# Fitting a nanobody to a FeoA domain protein

The target is a FeoA domain protein from Pseudoramibacter.

Target sequence: MWCFAAPSDAARCQIKRRSAHEKWKEEREEDMPLSLADLNTEYQIKFIRGKDEVIKHMNDLGFVLGATVKPIQKLGGNLIVQIKESRVAIDKSMADKIIV

Starting nanobody, numbered sequentially along the chain: QVQLQESGGGLVQAGGSLRLSCAASGRTFSIKTMGWFRQAPGKEREFVAAVIWSSGSTYYADSVKGRFTISRDNAKNTVFLQMNSLKPEDTAVYYCAGSQLIVGYLSRELVDYWGKGTQVTVSS

Folding the sequences together gives this model.
Amino acid sequence: MWCFAAPSDAARCQIKRRSAHEKWKEEREEDMPLSLADLNTEYQIKFIRGKDEVIKHMNDLGFVLGATVKPIQKLGGNLIVQIKESRVAIDKSMADKIIV
Amino acid sequence: QVQLQESGGGLVQAGGSLRLSCAASGRTFSIKTMGWFRQAPGKEREFVAAVIWSSGSTYYADSVKGRFTISRDNAKNTVFLQMNSLKPEDTAVYYCAGSQLIVGYLSRELVDYWGKGTQVTVSS
């Protein structure tokens, strides 16, 4: 186990756990909100957070589980996303709820 | 190019109703979302309502929910705003807005086309 305690206990998850550390890192990197995703990169939607009304709203815009989405640009607090042949704008609050 | 022309504004008593119309002409196939904004004296232009052209899904500002209804006539490239239970605070210039993006809560920076505006005045 390579976890060392400095500077914090979070670092205790080290080294060969290095393999454990790397596994933890990989799992975090696989689940992220669309608001943090790289532009011009395709992702598939894993999960959408929110109450039924929020999920229905996002589904109406084309954000459904398993759909391929590509963030194109940020504009005035909105994220413009390519979904198939359409470009859709959502605000950061909505983009935070879409997990890729 | 796209041109948006509003009509139906006017003076109305509080509690009354008005129906605004906005006709789109020109390259209207580029419009994916249409809606309404309003601007009261001394205030910023604010979102009122929008409709996504392809799906018919509608979105409203909280201040008008339950009182205003946006609708569309695809055959005539026209959107309507039915305004019921009008209040003096609804007094504003109402602008038709169009966007080339699919978007529910349309913000000003996403608007590609603006109408010239129509005055709505609600007296007490």

Every structure and every binding outcome described here was computed, and none was measured in the laboratory.

## CDR3, positions 101 to 110

The first variant carried two neighboring edits in CDR3 of the binder: I to Q at position 102 and V to L at position 103. Predicted binding was greatly reduced, and the starting design remained the baseline. In that baseline, I102 lay against the target's V88 while its backbone paired by hydrogen bonds with the backbones of R87 and A89. V103, next door, rested on A89. With both edits in place, the model could no longer settle on a trustworthy pose, so there are no new contacts to read. Glutamine is polar where isoleucine was greasy, which probably suited V88 poorly. The V to L edit was never separated from it.

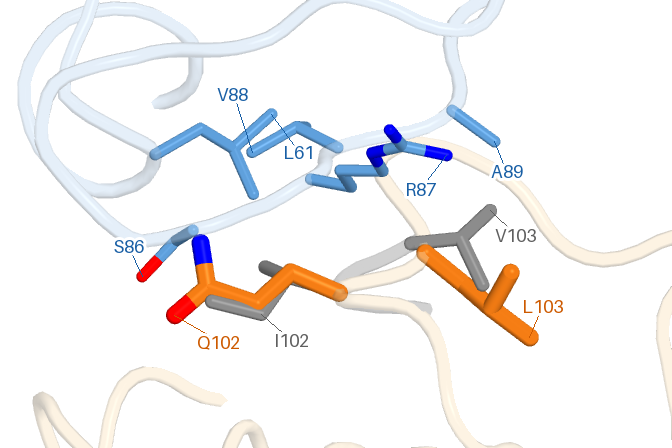
Close-up of I102Q and V103L near target residues L61, S86, R87, V88 and A89, with the old side chains gray, the new ones orange and the target blue. Dashes in these pictures mark polar contacts in a single prediction; only those that persist from model to model count as bonds in the text.

The next variant placed two tryptophans in CDR3: L to W at position 101 and S to W at position 107. It ranked far worse by the model, so the baseline stayed as it was. L101 had been sitting on the target's I80 and R87, and S107 had held a hydrogen bond to N78. Again the prediction offered no reliable placement for either new side chain. Tryptophan is much larger than leucine or serine, and a likely reason is that this much added bulk did not fit. Which of the two did more harm cannot be told.

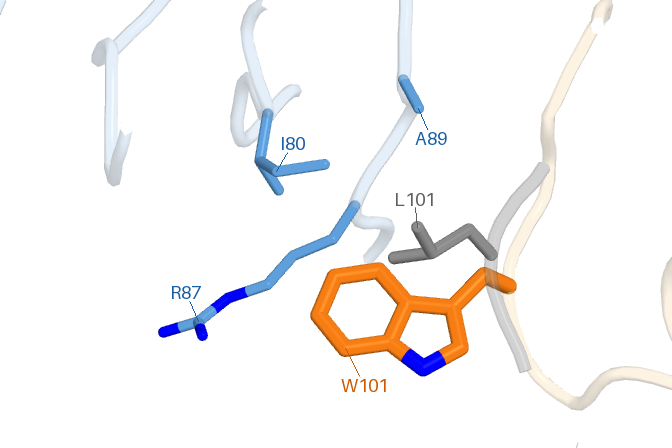
Close-up of L101W beside target residues I80, R87 and A89.

Another variant combined L to W at position 101 with L to F at position 110, near the far end of CDR3. The calculation strongly disfavored it, and the baseline did not change. L110 had covered the target's L75 and N78, while L101 touched I80 and R87. Both edits kept the side chains hydrophobic but made them larger and aromatic, and confidence in the pose was lost. Size is the probable difficulty, since greasy character was preserved at both positions, though the pair leaves the blame shared.

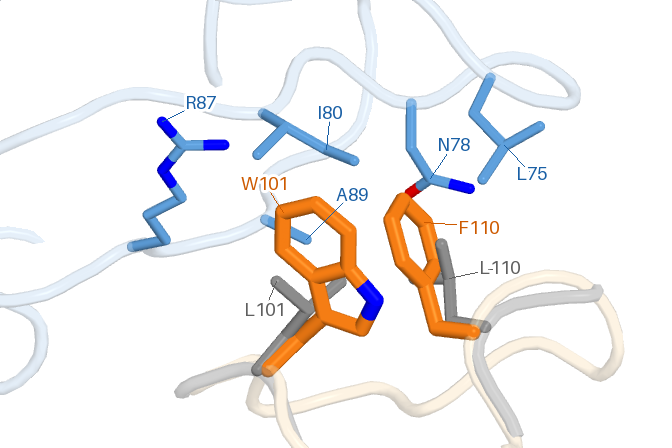
Close-up of L101W and L110F, laid onto the earlier design's pose, with target residues L75, N78, I80, R87 and A89.

The same two positions were then edited differently: L to Y at position 101 and L to E at position 110. The modelled interaction became much weaker, and the baseline was kept. Neither the new tyrosine nor the new glutamate was given a dependable position. Glutamate brings a negative charge to a spot where leucine had rested on L75, a hydrophobic residue of the target, and that mismatch may explain the result. On this evidence alone, the tyrosine could equally have contributed.

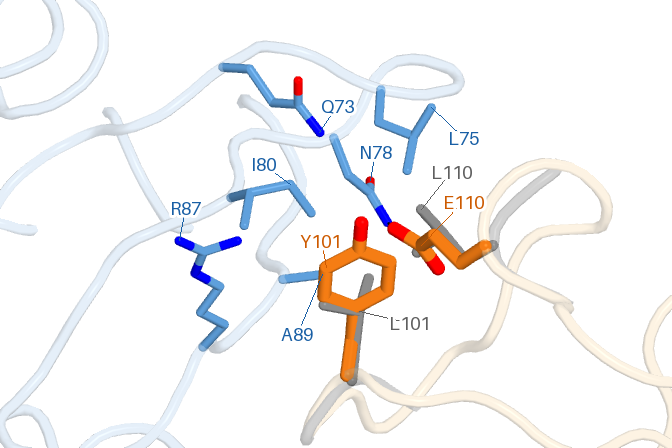
Close-up of L101Y and L110E with target residues Q73, L75, N78, I80, R87 and A89.

## CDR2 position 59 alongside CDR3

This variant paired an edit in CDR2, Y to N at position 59, with one in CDR3, E to M at position 109. Predicted binding was reduced, though less severely than in the variants before it, and the baseline stood. Y59 had both hydrogen-bonded to the target's H57 and lain against it, whereas N59 made only slight contact there. M109 still rested on G76, as E109 had. Elsewhere, the hydrogen bond from S107 to N78 disappeared. Asparagine is smaller than tyrosine and has no aromatic ring, so the weakened hold on H57 is a plausible cause, but the change at 109 may have mattered too.

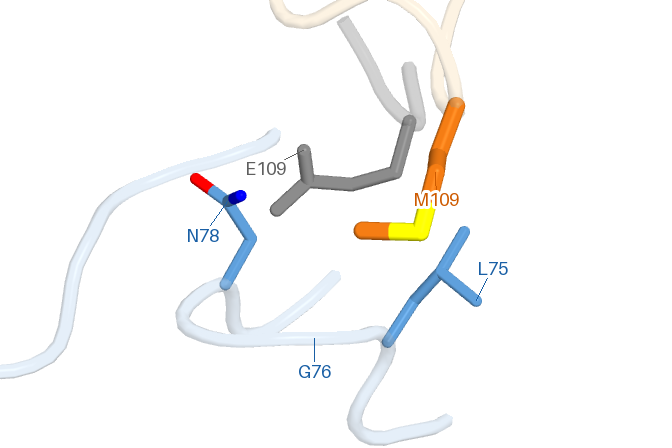
Close-up of E109M with target residues L75, G76 and N78.

Three consecutive CDR3 residues changed together in the next variant: L to Q at position 101, I to Q at position 102 and V to Y at position 103. It was much less likely to bind, by the model, and nothing was carried forward. The baseline residues formed a continuous run over I80, R87, V88 and A89 of the target, and the prediction could not place their replacements with confidence. Two glutamines put polar groups where two hydrophobic side chains had been, which probably cost favorable contact. The tyrosine at 103 was not tested alone.

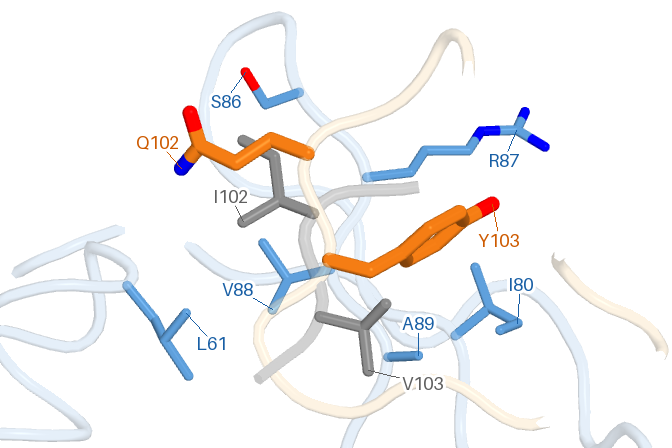
Close-up of I102Q and V103Y with target residues L61, I80, S86, R87, V88 and A89.

Next came Y to R at position 59 in CDR2, together with L to I at position 110 in CDR3. This variant ranked far worse, leaving the baseline untouched. No trustworthy pose emerged, so the fate of the contacts with H57, L75 and N78 is unknown. The edit at 110 was mild, exchanging one hydrophobic side chain for another of the same size. The edit at 59 replaced an aromatic residue with a long, positively charged one. That larger change in character is the likelier problem, but the pairing does not prove it.

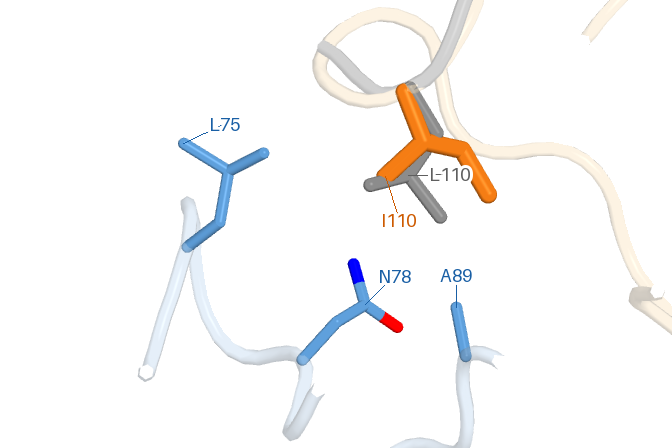
Close-up of L110I with target residues L75, N78 and A89.

The following variant edited two adjacent CDR3 positions: L to Y at position 101 and I to V at position 102. Predicted binding improved, and both edits entered the baseline. Y101 kept the contacts with I80 and R87 and also reached the target's L75. V102 preserved everything seen for I102: the contact with V88 and the backbone pairing with R87 and A89. Tyrosine's larger aromatic side chain probably helped by covering more of the target, while valine stayed hydrophobic. The two edits were not tried apart, so the credit belongs to the pair.

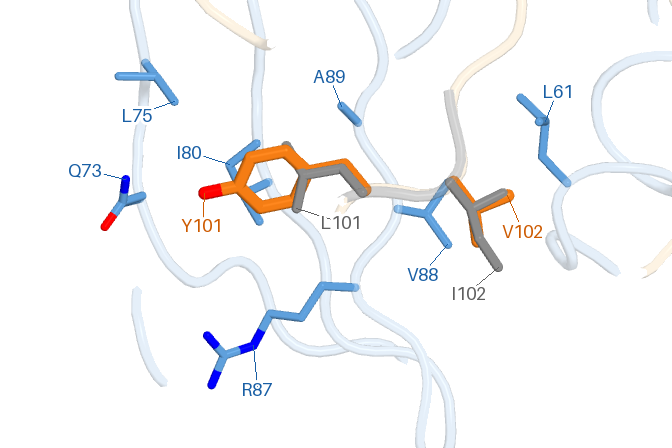
Close-up of L101Y and I102V with target residues L61, Q73, L75, I80, R87, V88 and A89.

## The surroundings of H57

With Y101 and V102 in the baseline, a variant added Y to F at position 59 in CDR2 and L to F at position 106 in CDR3. It ranked worse, and the baseline was retained. F59 still lay against the target's H57 and now also touched L61, but the hydrogen bond to H57 was gone. Position 106 had no steady contact with the target before or after. Phenylalanine lacks tyrosine's hydroxyl group, so a lost polar interaction without enough compensation is one possible reading.

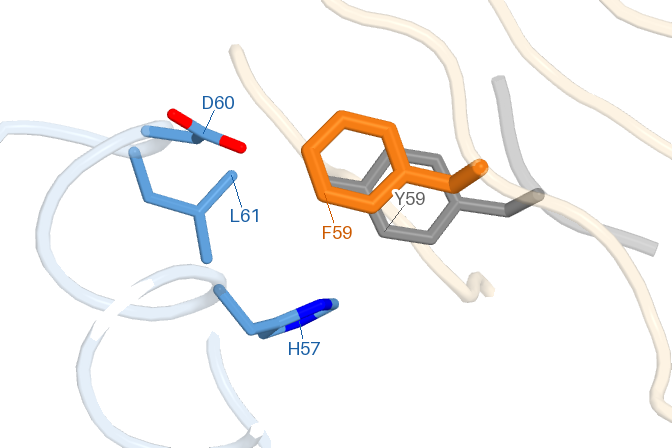
Close-up of Y59F with target residues H57, D60 and L61.

A three-edit variant then joined T to S at position 33 in CDR1, Y to F at position 59 in CDR2 and Y to N at position 105 in CDR3. The calculation disfavored it, and the baseline held. T33 had no steady contact with the target, and neither did S33. F59 kept its place on H57 without the hydrogen bond. Y105 had also lain against H57, but N105 made no lasting contact at all. Fewer aromatic and polar interactions around H57 may account for the drop.

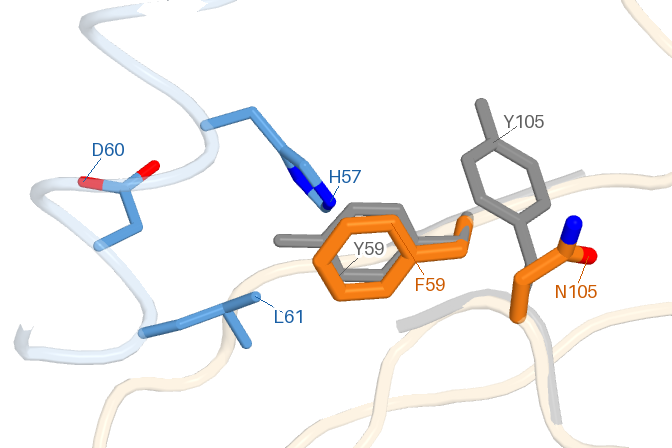
Close-up of Y59F and Y105N with target residues H57, D60 and L61.

The next three edits were S to T at position 57 in CDR2, Q to M at position 100 in CDR3 and E to N at position 109, also in CDR3. Predicted binding fell sharply, so none was kept. T57 touched the target's D60 only lightly, just as S57 had, and position 100 was free of steady contact in both versions. N109 actually gained hydrogen bonds from its side chain to the backbones of L75 and G76. The contacts therefore do not explain the result, and a new hydrogen bond was evidently no guarantee of a better rank.

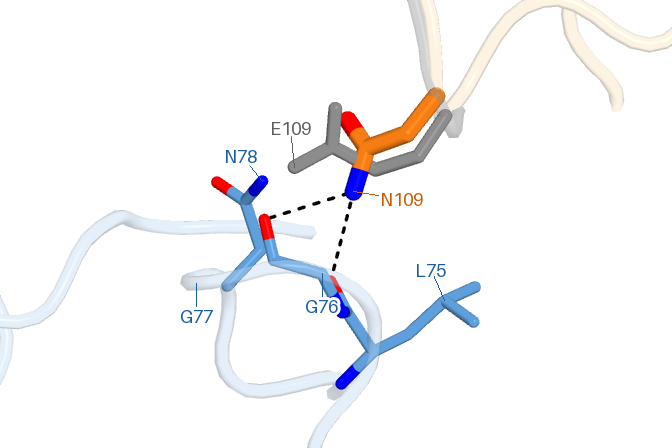
Close-up of E109N with target residues L75, G76, G77 and N78.

Another variant carried Y to F at position 59 in CDR2, with Y to N at position 105 and L to F at position 106 in CDR3. The modelled interaction got stronger, and all three edits joined the baseline. Here N105 hydrogen-bonded to the target's D91 and rested against it. The backbone of neighboring G104 gained hydrogen bonds to H57 and to the backbone of A89. There were losses as well: F59 had no steady contact, V103 left A89, and L110 left L75. F106 still touched nothing steadily. The new polar contacts probably outweighed those losses. Compared with the earlier variant that had only F59 and F106, the addition of N105 turned a worse rank into a better one.

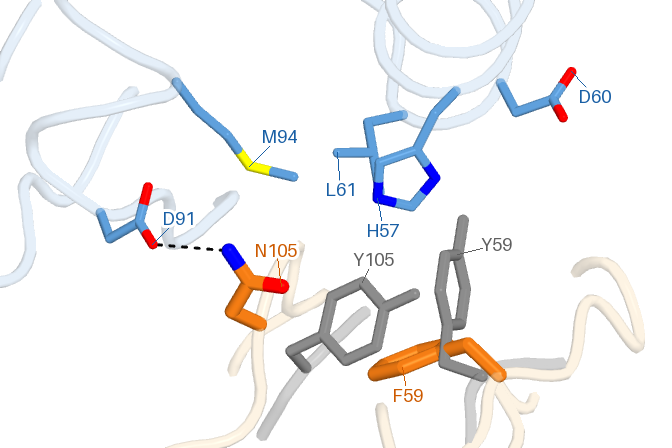
Close-up of Y59F and Y105N with target residues H57, D60, L61, D91 and M94.

## CDR1 and the rest of the paratope

The next variant changed F to S at position 29 in CDR1 and I to V at position 52 in CDR2. It ranked far worse, and the baseline was unchanged. Position 29 made no steady contact with the target in either form. I52 had touched L61 lightly, and V52 did not. Valine is slightly smaller than isoleucine, which could account for the lost touch, but so faint a contact hardly explains so large a drop.

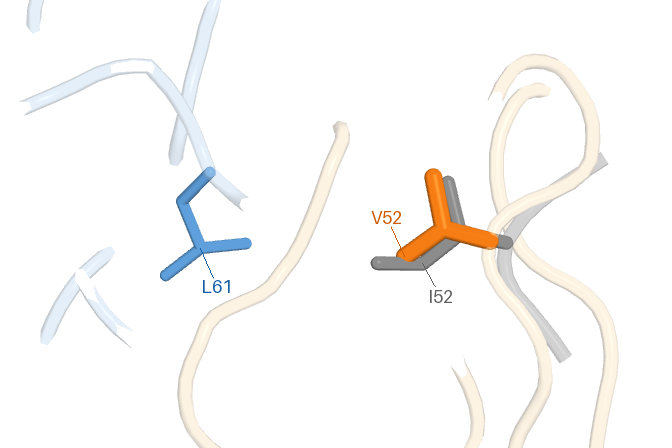
Close-up of I52V with target residue L61.

Two CDR1 edits were then tried together: F to S at position 29 and T to S at position 33. This variant was favored by the calculation, and both serines were carried forward. Neither position had steady contact with the target, before or after, so the interface offers no direct explanation. Any benefit would have to be indirect, and the modelled contacts do not show what it was.

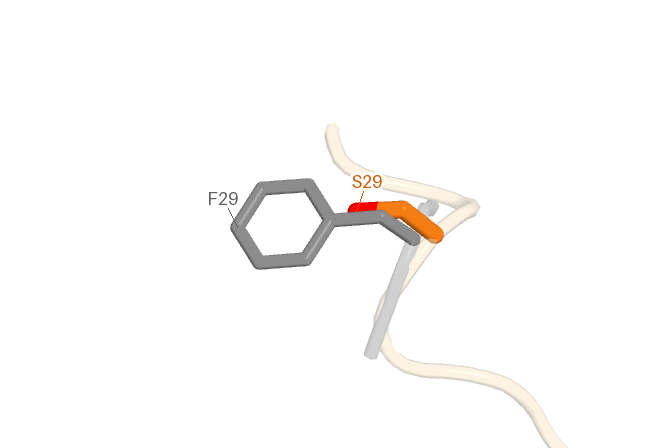
Close-up of F29S, with no target residue close enough to be drawn.

A further variant paired I to V at position 52 in CDR2 with R to P at position 108 in CDR3. Predicted binding was far poorer, and the baseline stayed put. Neither residue had touched the target steadily, nor did its replacement, yet the surrounding interface shifted. F59 moved onto D60 and L61, and V103 regained A89. In exchange, the backbone of G104 lost its hydrogen bonds to H57 and A89, and N105 lost its own to D91. Losing those polar links may have cost more than the new contacts returned.

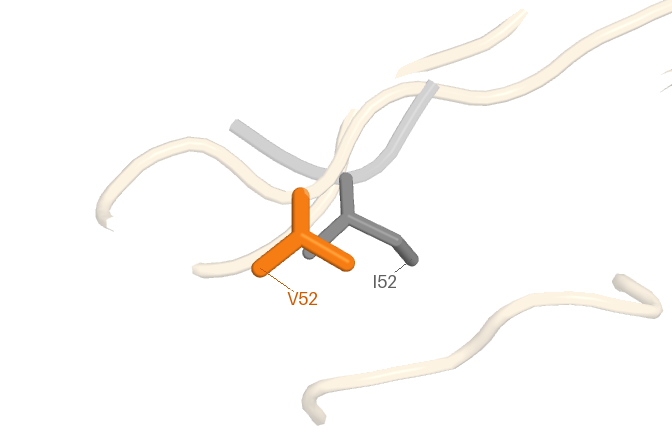
Close-up of I52V, with no target residue close enough to be drawn.

One more variant combined W to R at position 53 and F to Y at position 59, both in CDR2, with N to Y at position 105 in CDR3. The last two restored the residues of the starting design. It ranked far worse, and the baseline was kept. Position 53 had no steady contact in either form. Y59 lay against H57 as F59 had, but without recovering a hydrogen bond. Y105 returned to H57 and gave up D91, while G104 lost its backbone hydrogen bonds to H57 and A89. V103 regained A89. The loss of polar contacts is again a reasonable explanation, though W to R may have contributed.

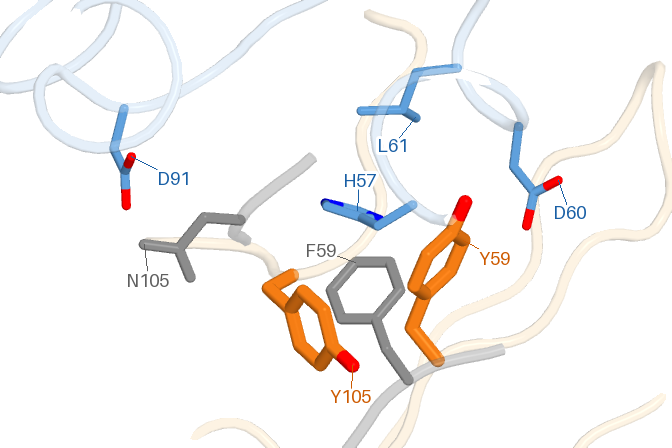
Close-up of F59Y and N105Y with target residues H57, D60, L61 and D91.

That was the last variant, so the baseline with both CDR1 serines is the overall best. It differs from the start by F29S, T33S, Y59F, L101Y, I102V, Y105N and L106F, and it ranked far better than the start by the model.

Best design: QVQLQESGGGLVQAGGSLRLSCAASGRTSSIKSMGWFRQAPGKEREFVAAVIWSSGSTFYADSVKGRFTISRDNAKNTVFLQMNSLKPEDTAVYYCAGSQYVVGNFSRELVDYWGKGTQVTVSS

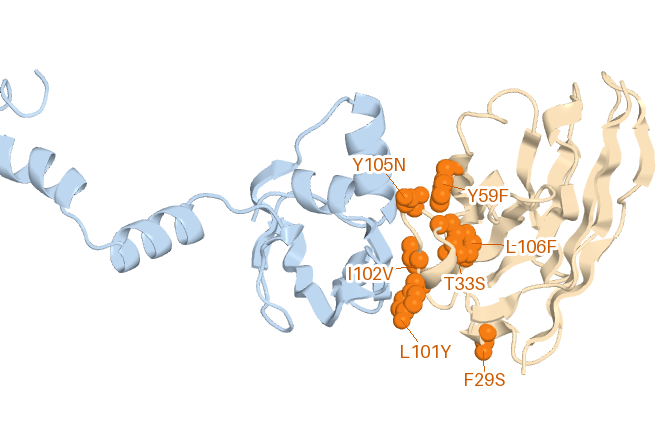
The whole final complex, with the target pale blue, the binder pale orange and the side chains that differ from the start shown as orange spheres.

## What this target wants from a binder

The predictions favor a binder that holds the target mainly through CDR3. At position 102, they favor a compact hydrophobic side chain against V88, with the backbone paired to R87 and A89. Isoleucine and valine both kept this arrangement, while both variants with glutamine there ranked far worse.

At position 101, tyrosine suited the surface formed by L75, I80, R87 and A89 once it came with V102. Its earlier poor showing beside E110 therefore points suspicion at the glutamate. Tryptophan ranked far worse in both of its pairings, and glutamine in its only one, always with other edits present.

Position 110 is best left as leucine, which lies on N78 and A89 in the best design. Phenylalanine, glutamate and isoleucine all ranked far worse there, though never alone. S107, with its hydrogen bond to N78, and E109, beside G76, also look worth keeping.

Around H57 and D91, the predictions favor a small polar residue at 105, with asparagine reaching D91 and the backbone of G104 bonding to H57 and A89. This ranked better when F59 and F106 were both present, but not in the variant that had F59 and S33 without F106. An aromatic residue at 59 seems preferable to asparagine or arginine, and the better choice between tyrosine and phenylalanine appears to depend on its neighbors.

Finally, residues away from the interface still matter. I52V appeared in two variants that ranked far worse, and since F29S later ranked well with T33S, I52 is best left alone. The CDR1 serines helped as a pair, for reasons the contacts do not reveal.